# Interface mutations in a minibinder against an Alicyclobacillus thioredoxin family protein

The starting design is a helical minibinder of 69 residues, modelled against a largely helical surface of a thioredoxin family protein from Alicyclobacillus.

Target sequence: MLEEVEDSELQERLWKTDGPLVVFFHTPLCGTCKVGRKMLTVALAALPEVPSVACNLNAMPHWAQDWQISSVPCLLVVERLKVVERVYAFESAGHLFRVLQPYCS

Starting design: SNEEQMEKFIEEFIKQLEEFEDEEEKEEFIYELFGDELTDEEFEKLLESYRNPSNEEEFREFLKEWLRR

Modelled complex:
């Protein structure tokens, strides 16, 4: 389930999550982000053990510099506050499923 | 299991398709979800399977094969 969170909750989840956290960055005027969100929602339904959040990068722009996010949509997997997976080319829902499947369980 | 994960993927995909009222919107969603992974021939065959309810098993089998790629 891809819950939209504010920056303060993202920081709290980063602190509380011991394993991987999927972070989907988007902005309101990003048309390709809407398609990417649909792809990701389908992929994540298959992987319920993987915690995930959606974040509006315009509302938390410091992450663009901190995590070197160059465009949206951007899918990150973060473990122990470090980016371990970075995807800009979503390609398909199947691709996202294959990228995220190793982080399940 | 991998099979259970593929089944859950397929169920959510079908669920989202059913939320559209317009058949053109469903076909656009199918096209967008697969991206460039399908040839034109594969896409047309997938659409044919989707449009015919008696082909539901064929449609699901195609999705499983695609997920294994």
């Amino acid at each position: 389930m891809l819950e939209e969170v504010e920056d303060s909750e993202l920081q709290e989840r980063l602190w509380k999550t011991d394993g991987p956290l999927v972070v989907f960055f988007h902005t309101p005027l990003c048309g390709t982000c809407k398609v990417g969100r649909k792809m990701l929602t389908v992929a994540l339904a298959a992987l319920p053990e993987v915690p995930s959040v959606a974040c509006n990068l315009n509302a938390m722009p410091h992450w663009a510099q901190d995590w070197q996010i160059s465009s949206v949509p951007c899918l990150l997997v973060v473990e122990r506050l470090k980016v371990v997976e970075r995807v800009y080319a979503f390609e398909s829902a199947g691709h996202l499923f294959r990228v995220l499947q190793p982080y399940c369980s | 299991s991998n099979e259970e994960q593929m089944e859950k993927f397929i169920e959510e995909f079908i669920k989202q398709l059913e939320e559209f009222e317009d058949e053109e919107e469903k076909e656009e969603f199918i096209y967008e979800l697969f991206g460039d992974e399908l040839t034109d021939e594969e896409f047309e065959k997938l659409l044919e399977s989707y449009r015919n309810p008696s082909n539901e098993e064929e449609f699901r089998e195609f999705l499983k094969e695609w997920l294994r790629r």

Binder helix 1 sets Phe9 into a hydrophobic patch formed by target Val42, Ala43, Ala46, Ala93 and Phe97. Binder helix 2 runs past target Val35 and Lys38 to Ala93, while the following loop and helix 4 both reach target Arg98.

Every structure, gain, loss and tie described here is computed rather than measured. Each design adds a binder mutation to the template, the best design so far, and is compared with it.

## 1. Q5I

Q5I comes out behind the starting design in the prediction. In binder helix 1, Gln5 lies against target Leu47 and Phe97 and hydrogen-bonds to Gln101. Isoleucine keeps the Phe97 contact and trades Leu47 for Ala46, but has no polar group to offer Gln101, which may account for the loss.

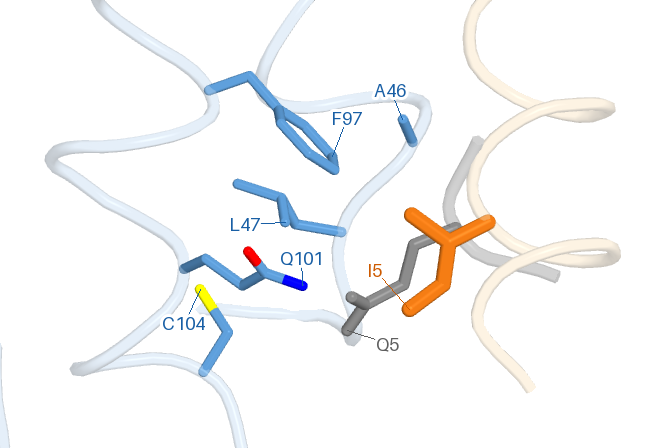
Q5I, with the old side chain in gray, the new one in orange, and target Ala46, Leu47, Phe97, Gln101 and Cys104 in blue. Only one of the repeated predictions is pictured each time, with dashes for its possible hydrogen bonds; a bond that most other predictions lack is treated as absent in the text.

## 2. Q5W

With Q5W, the design also falls behind. The prediction cannot place the tryptophan reliably, so its contacts are uncertain. A large indole may fit poorly where glutamine meets target Leu47, Phe97 and Gln101. The template keeps Gln5.

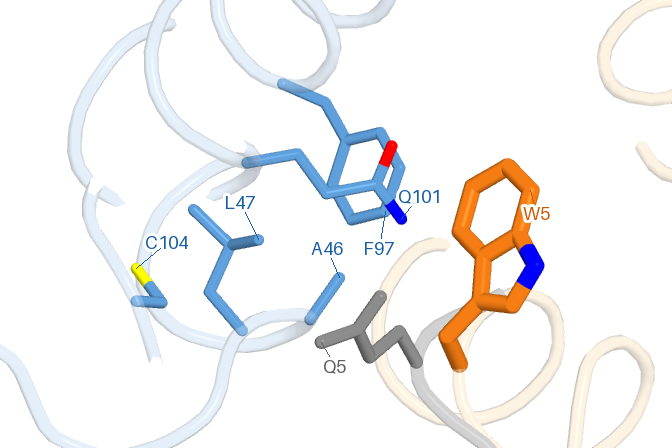
Q5W beside target Ala46, Leu47, Phe97 and Gln101.

## 3. K8R

K8R comes out far ahead in the prediction and becomes the template. Lys8, in binder helix 1, rests only against target Ala46. Arginine retains this contact, hydrogen-bonds to the Ala46 backbone, lies along Pro48 and forms a salt bridge with Glu49. Both side chains are positive, so the gain probably reflects the reach and hydrogen-bonding geometry of the guanidinium group. Elsewhere, binder Leu33 gains contact with target Lys38.

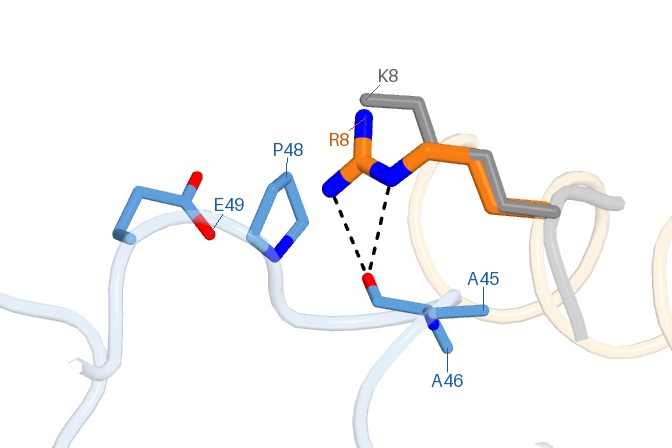
K8R with target Ala45, Ala46, Pro48 and Glu49.

## 4. Q16M

The prediction puts Q16M about level with the template. Gln16, farther along binder helix 1, only grazes target Thr41 and Val42, whereas methionine settles against both and against Lys38. The added nonpolar contact brings no evident benefit, and the mutation is not kept.

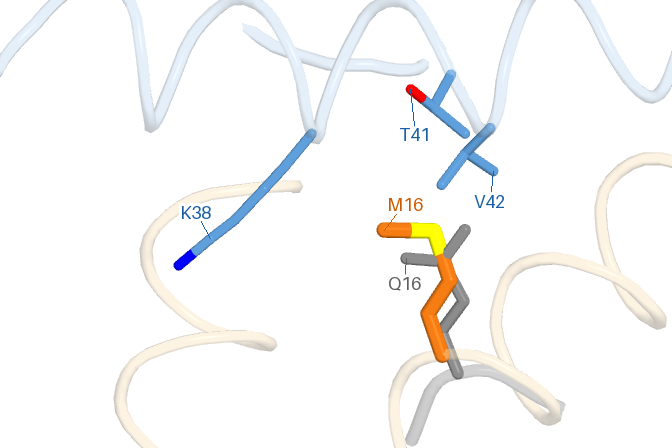
Q16M near target Lys38, Thr41 and Val42.

## 5. E37I

E37I leaves the design far behind. From the loop after binder helix 2, Glu37 hydrogen-bonds to target Ser92 and forms a salt bridge with Arg98. Isoleucine can do neither and merely brushes Ser92. Other contacts shift, including binder Met6 leaving target Phe97 and binder Trp66 leaving target Ala93, but the missing carboxylate is the likeliest cause.

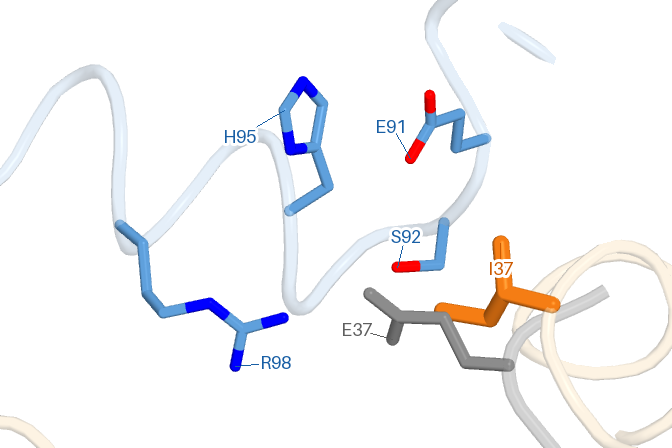
E37I with target Glu91, Ser92, His95 and Arg98.

## 6. R69Y

The R69Y design comes out behind in the prediction. At the binder's C terminus, both arginine and tyrosine make only glancing contact with target Arg98, and the one other change is that binder Phe9 now meets target Gly94. These contacts do not explain the loss. Arg69 stays.

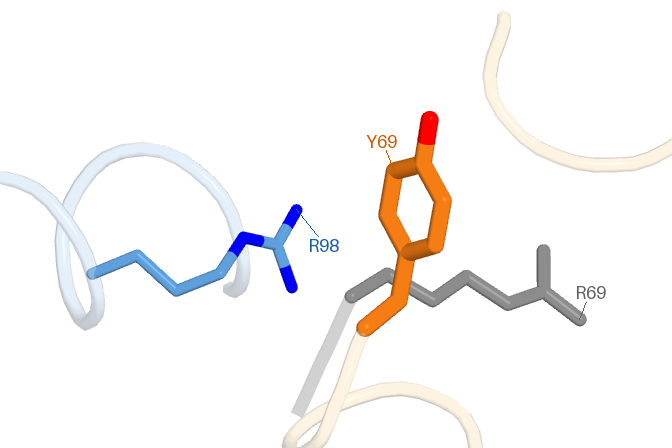
R69Y next to target Arg98.

## 7. L67W

L67W trails the template. Leu67, in binder helix 4, leans on target Phe97, and tryptophan extends to Ala46 as well. However, binder Asn2 and Gln5 lose their hydrogen bonds to target Gln101, and Gln5 moves from target Leu47 to Ala46. The larger ring may displace helix 1, at a cost that new contacts from binder Arg8 and Glu12 do not repay.

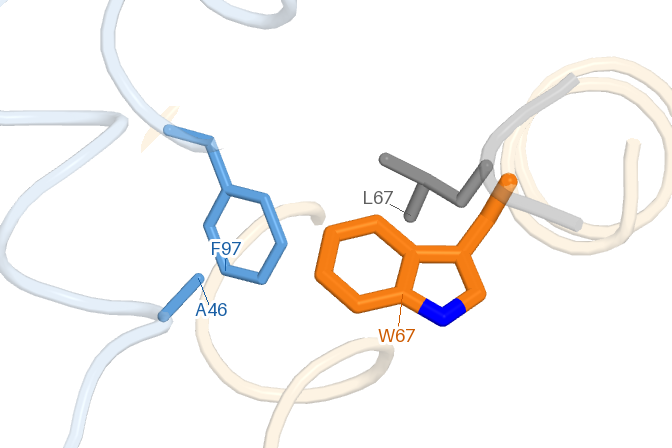
L67W with target Ala46 and Phe97, the old binder superimposed on the new pose.

## 8. W66Y

W66Y makes little difference to the prediction and is not carried forward. Trp66, in binder helix 4, covers target Ala93 and Gly94, and its backbone hydrogen-bonds to Arg98. Tyrosine gives up Ala93 but adds hydrogen bonds to target Ser92 and the Gly94 backbone. The polar gains may offset the smaller ring.

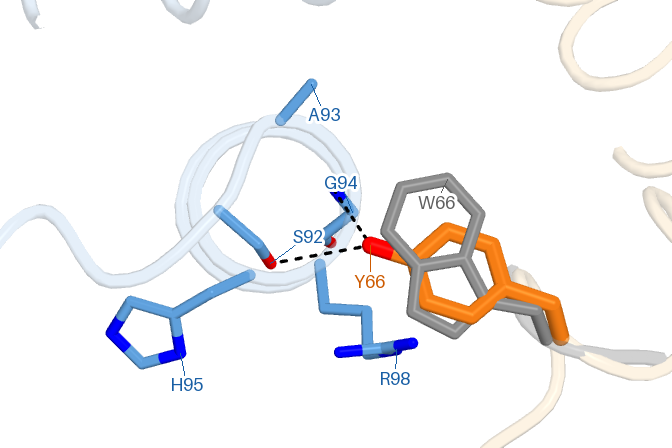
W66Y among target Ser92, Ala93, Gly94, His95 and Arg98.

## 9. M6Y

The design with M6Y comes out roughly even with the template. Methionine and tyrosine both contact target Phe97 from binder helix 1, and pairing aromatic rings offers no apparent advantage. Binder Leu33 loses touch with target Lys38 without a net penalty. Met6 is retained.

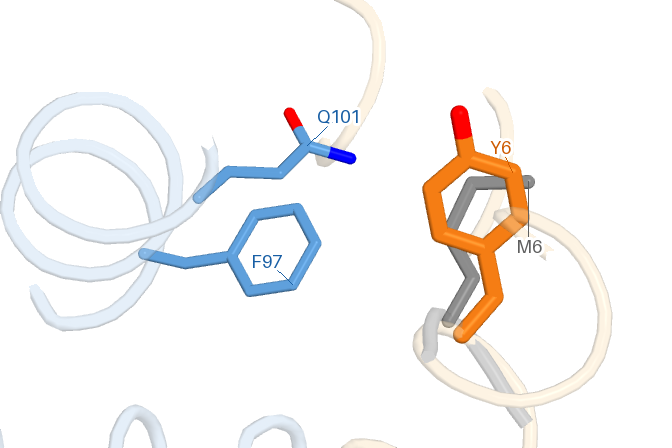
M6Y beside target Phe97 and Gln101.

## 10. R8V

R8V falls far behind in the prediction. Valine still touches target Ala46, but is too short to reach Pro48 and cannot replace arginine's hydrogen bond to the Ala46 backbone or its salt bridge with Glu49. Binder Leu33 also leaves target Lys38. Nonpolar contact with Ala46 alone appears insufficient.

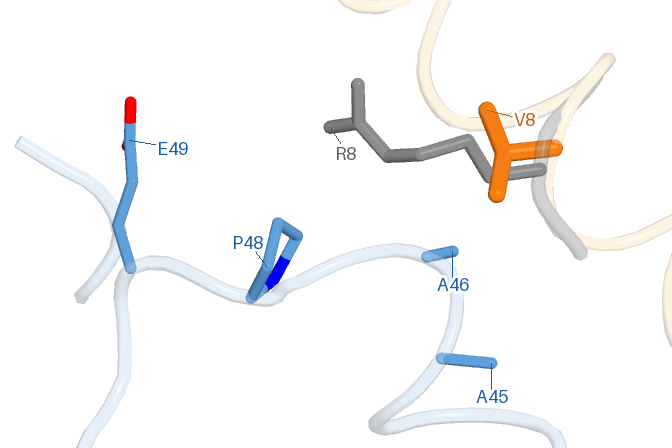
R8V with target Ala45, Ala46, Pro48 and Glu49.

## 11. R8F

R8F likewise comes out far behind. Of arginine's target partners, phenylalanine keeps only Ala46, without the hydrogen bond, and binder Met6 and Leu33 part from target Phe97 and Lys38, respectively. Together with lysine and valine, this suggests that neither bulk nor charge alone substitutes for arginine, which remains in the template.

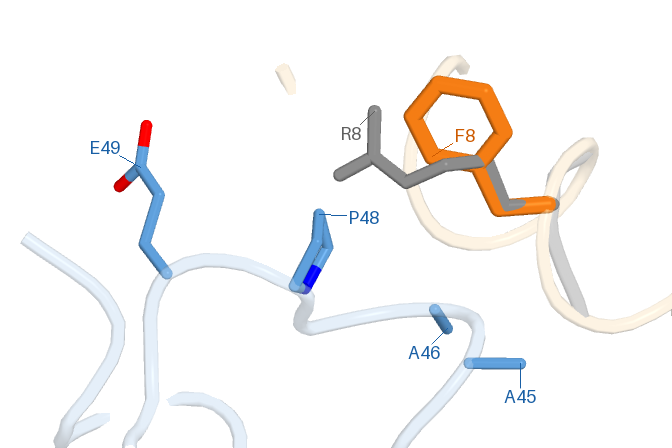
R8F near target Ala45, Ala46, Pro48 and Glu49.

## 12. N2L

For N2L, the prediction is essentially unchanged. Asn2, at the start of binder helix 1, hydrogen-bonds to target Gln101, whereas leucine rests against Gln101 and Phe97. The exchange of a polar interaction for a nonpolar one seems even, and the template keeps Asn2.

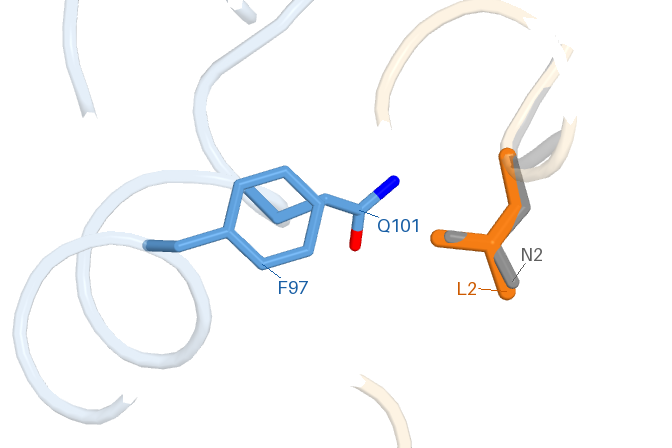
N2L with target Phe97 and Gln101.

## 13. L33I

L33I comes out ahead in the prediction and joins K8R in the template. Leu33, in binder helix 2, contacts target Lys38, Val42 and Ala93, and shares a backbone-to-backbone hydrogen bond with Ala93. Isoleucine preserves only the interactions with Ala93, while binder Trp66 loses its contact with that residue. The branch nearer the backbone may give a better local fit, but the contacts themselves do not explain the gain.

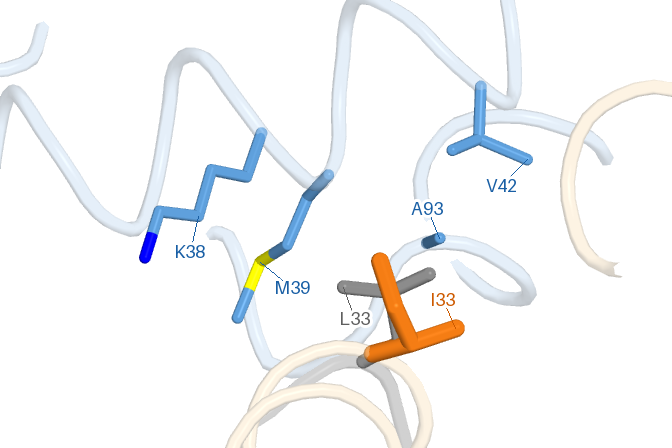
L33I among target Lys38, Met39, Val42 and Ala93.

## 14. E37D

E37D finishes about level with the new template and is not adopted. Like glutamate, aspartate hydrogen-bonds to target Ser92 and pairs with Arg98, while lying near the similarly charged Glu91. Set beside E37I, this suggests that the carboxylate matters more than side-chain length.

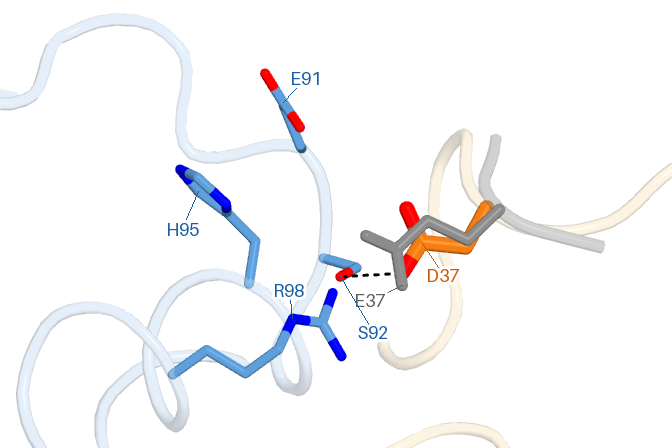
E37D beside target Glu91, Ser92, His95 and Arg98.

## 15. I33N

The prediction places I33N behind the template. Asparagine touches target Ser92 and hydrogen-bonds to the Ala93 backbone, but isoleucine's nonpolar contact and backbone-to-backbone bond with Ala93 disappear. Amid wider rearrangement, the salt bridges from binder Arg8 to target Glu49 and binder Glu32 to target Lys38 also break. A polar residue here may alter how the whole binder sits, and Ile33 stays.

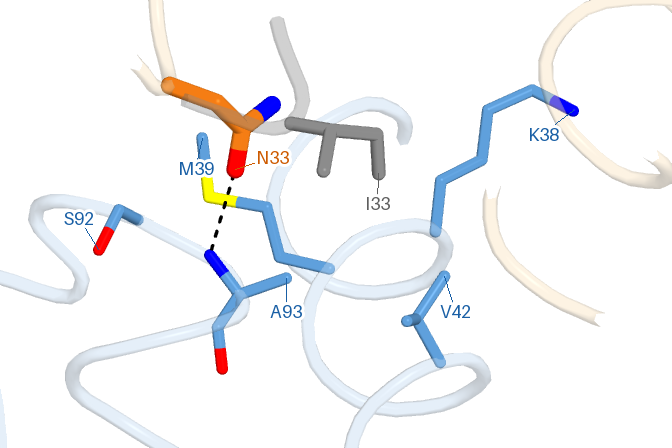
I33N with target Lys38, Met39, Val42, Ser92 and Ala93.

## 16. E32D

With E32D, the design comes out neither ahead nor behind. Glu32, in binder helix 2, lies against target Val35 and forms a salt bridge with Lys38. Aspartate preserves both interactions and also rests against Lys38, so either acid appears to serve. The template is unchanged.

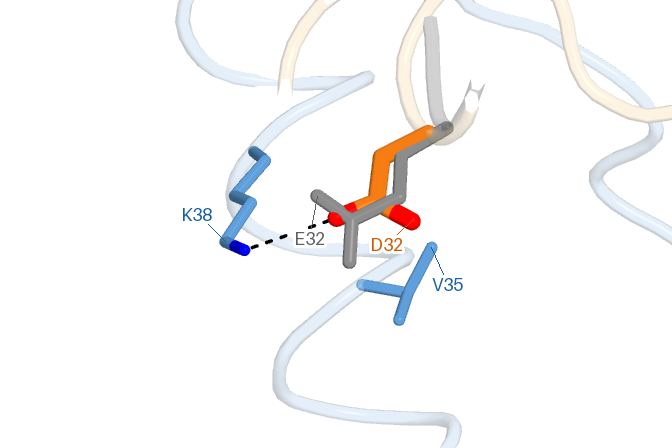
E32D next to target Val35 and Lys38.

## 17. E12K

E12K roughly ties with the template and is not kept. Glutamate and lysine both lie across target Val42 and Ala45 from binder helix 1, and elsewhere binder Asp36 gains a backbone-to-backbone hydrogen bond with target Glu91. Tolerance of the charge reversal suggests that position 12 contributes mainly through its aliphatic stem.

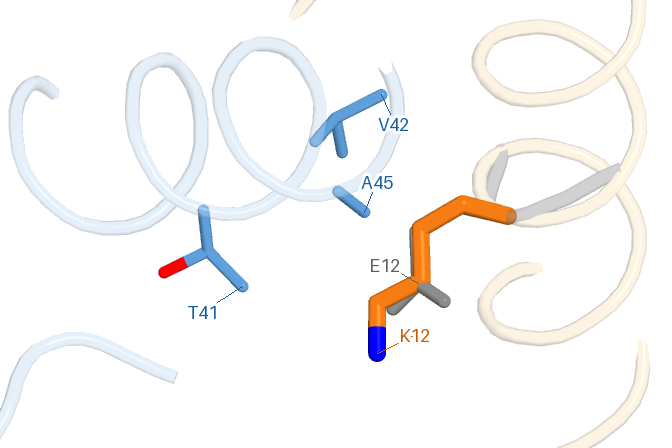
E12K near target Thr41, Val42 and Ala45.

## The final design and what the target favors

The best design carries K8R/L33I. It comes out far ahead of the starting design, and its interface is predicted with confidence.

Final design: SNEEQMERFIEEFIKQLEEFEDEEEKEEFIYEIFGDELTDEEFEKLLESYRNPSNEEEFREFLKEWLRR

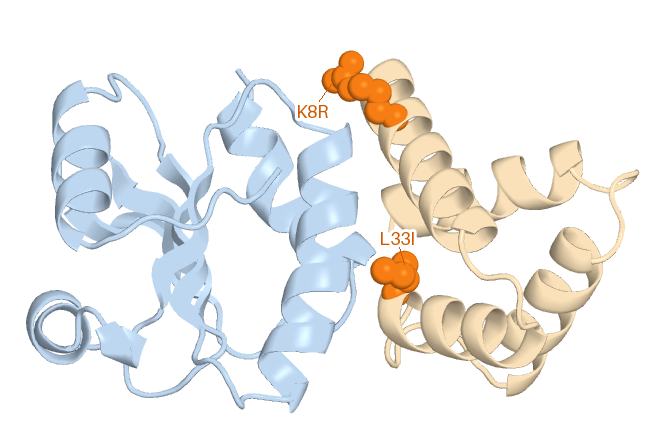
The final complex, with the target in pale blue, the binder in pale orange and the K8R/L33I side chains as orange spheres.

The predictions favor a hydrophobic center flanked by specific polar interactions. At the center, binder Phe9 covers the patch around target Val42, Ala93 and Phe97, although no mutation tests it. Binder Met6 and Leu67 add contact with Phe97, and either tryptophan or tyrosine at position 66 covers target Gly94. Binder position 33 favors an aliphatic residue, isoleucine over leucine, with its backbone bonded to that of target Ala93.

The largest predicted effects involve charged residues. Binder position 8 favors arginine, which spans the target's Ala46 backbone, Pro48 and Glu49. Position 37 favors an acid of either length facing target Ser92 and Arg98. Either acid also serves at position 32, opposite target Lys38, and glutamine is preferred at position 5, where it reaches target Gln101.

The predictions argue against hydrophobic replacements at binder positions 5, 8 and 37, and against lysine at 8, asparagine at 33, tryptophan at 67 and tyrosine at 69. The mutations tried at positions 2, 6, 12 and 16 are tolerated without gain, so added contact alone is a poor guide to predicted binding on this surface.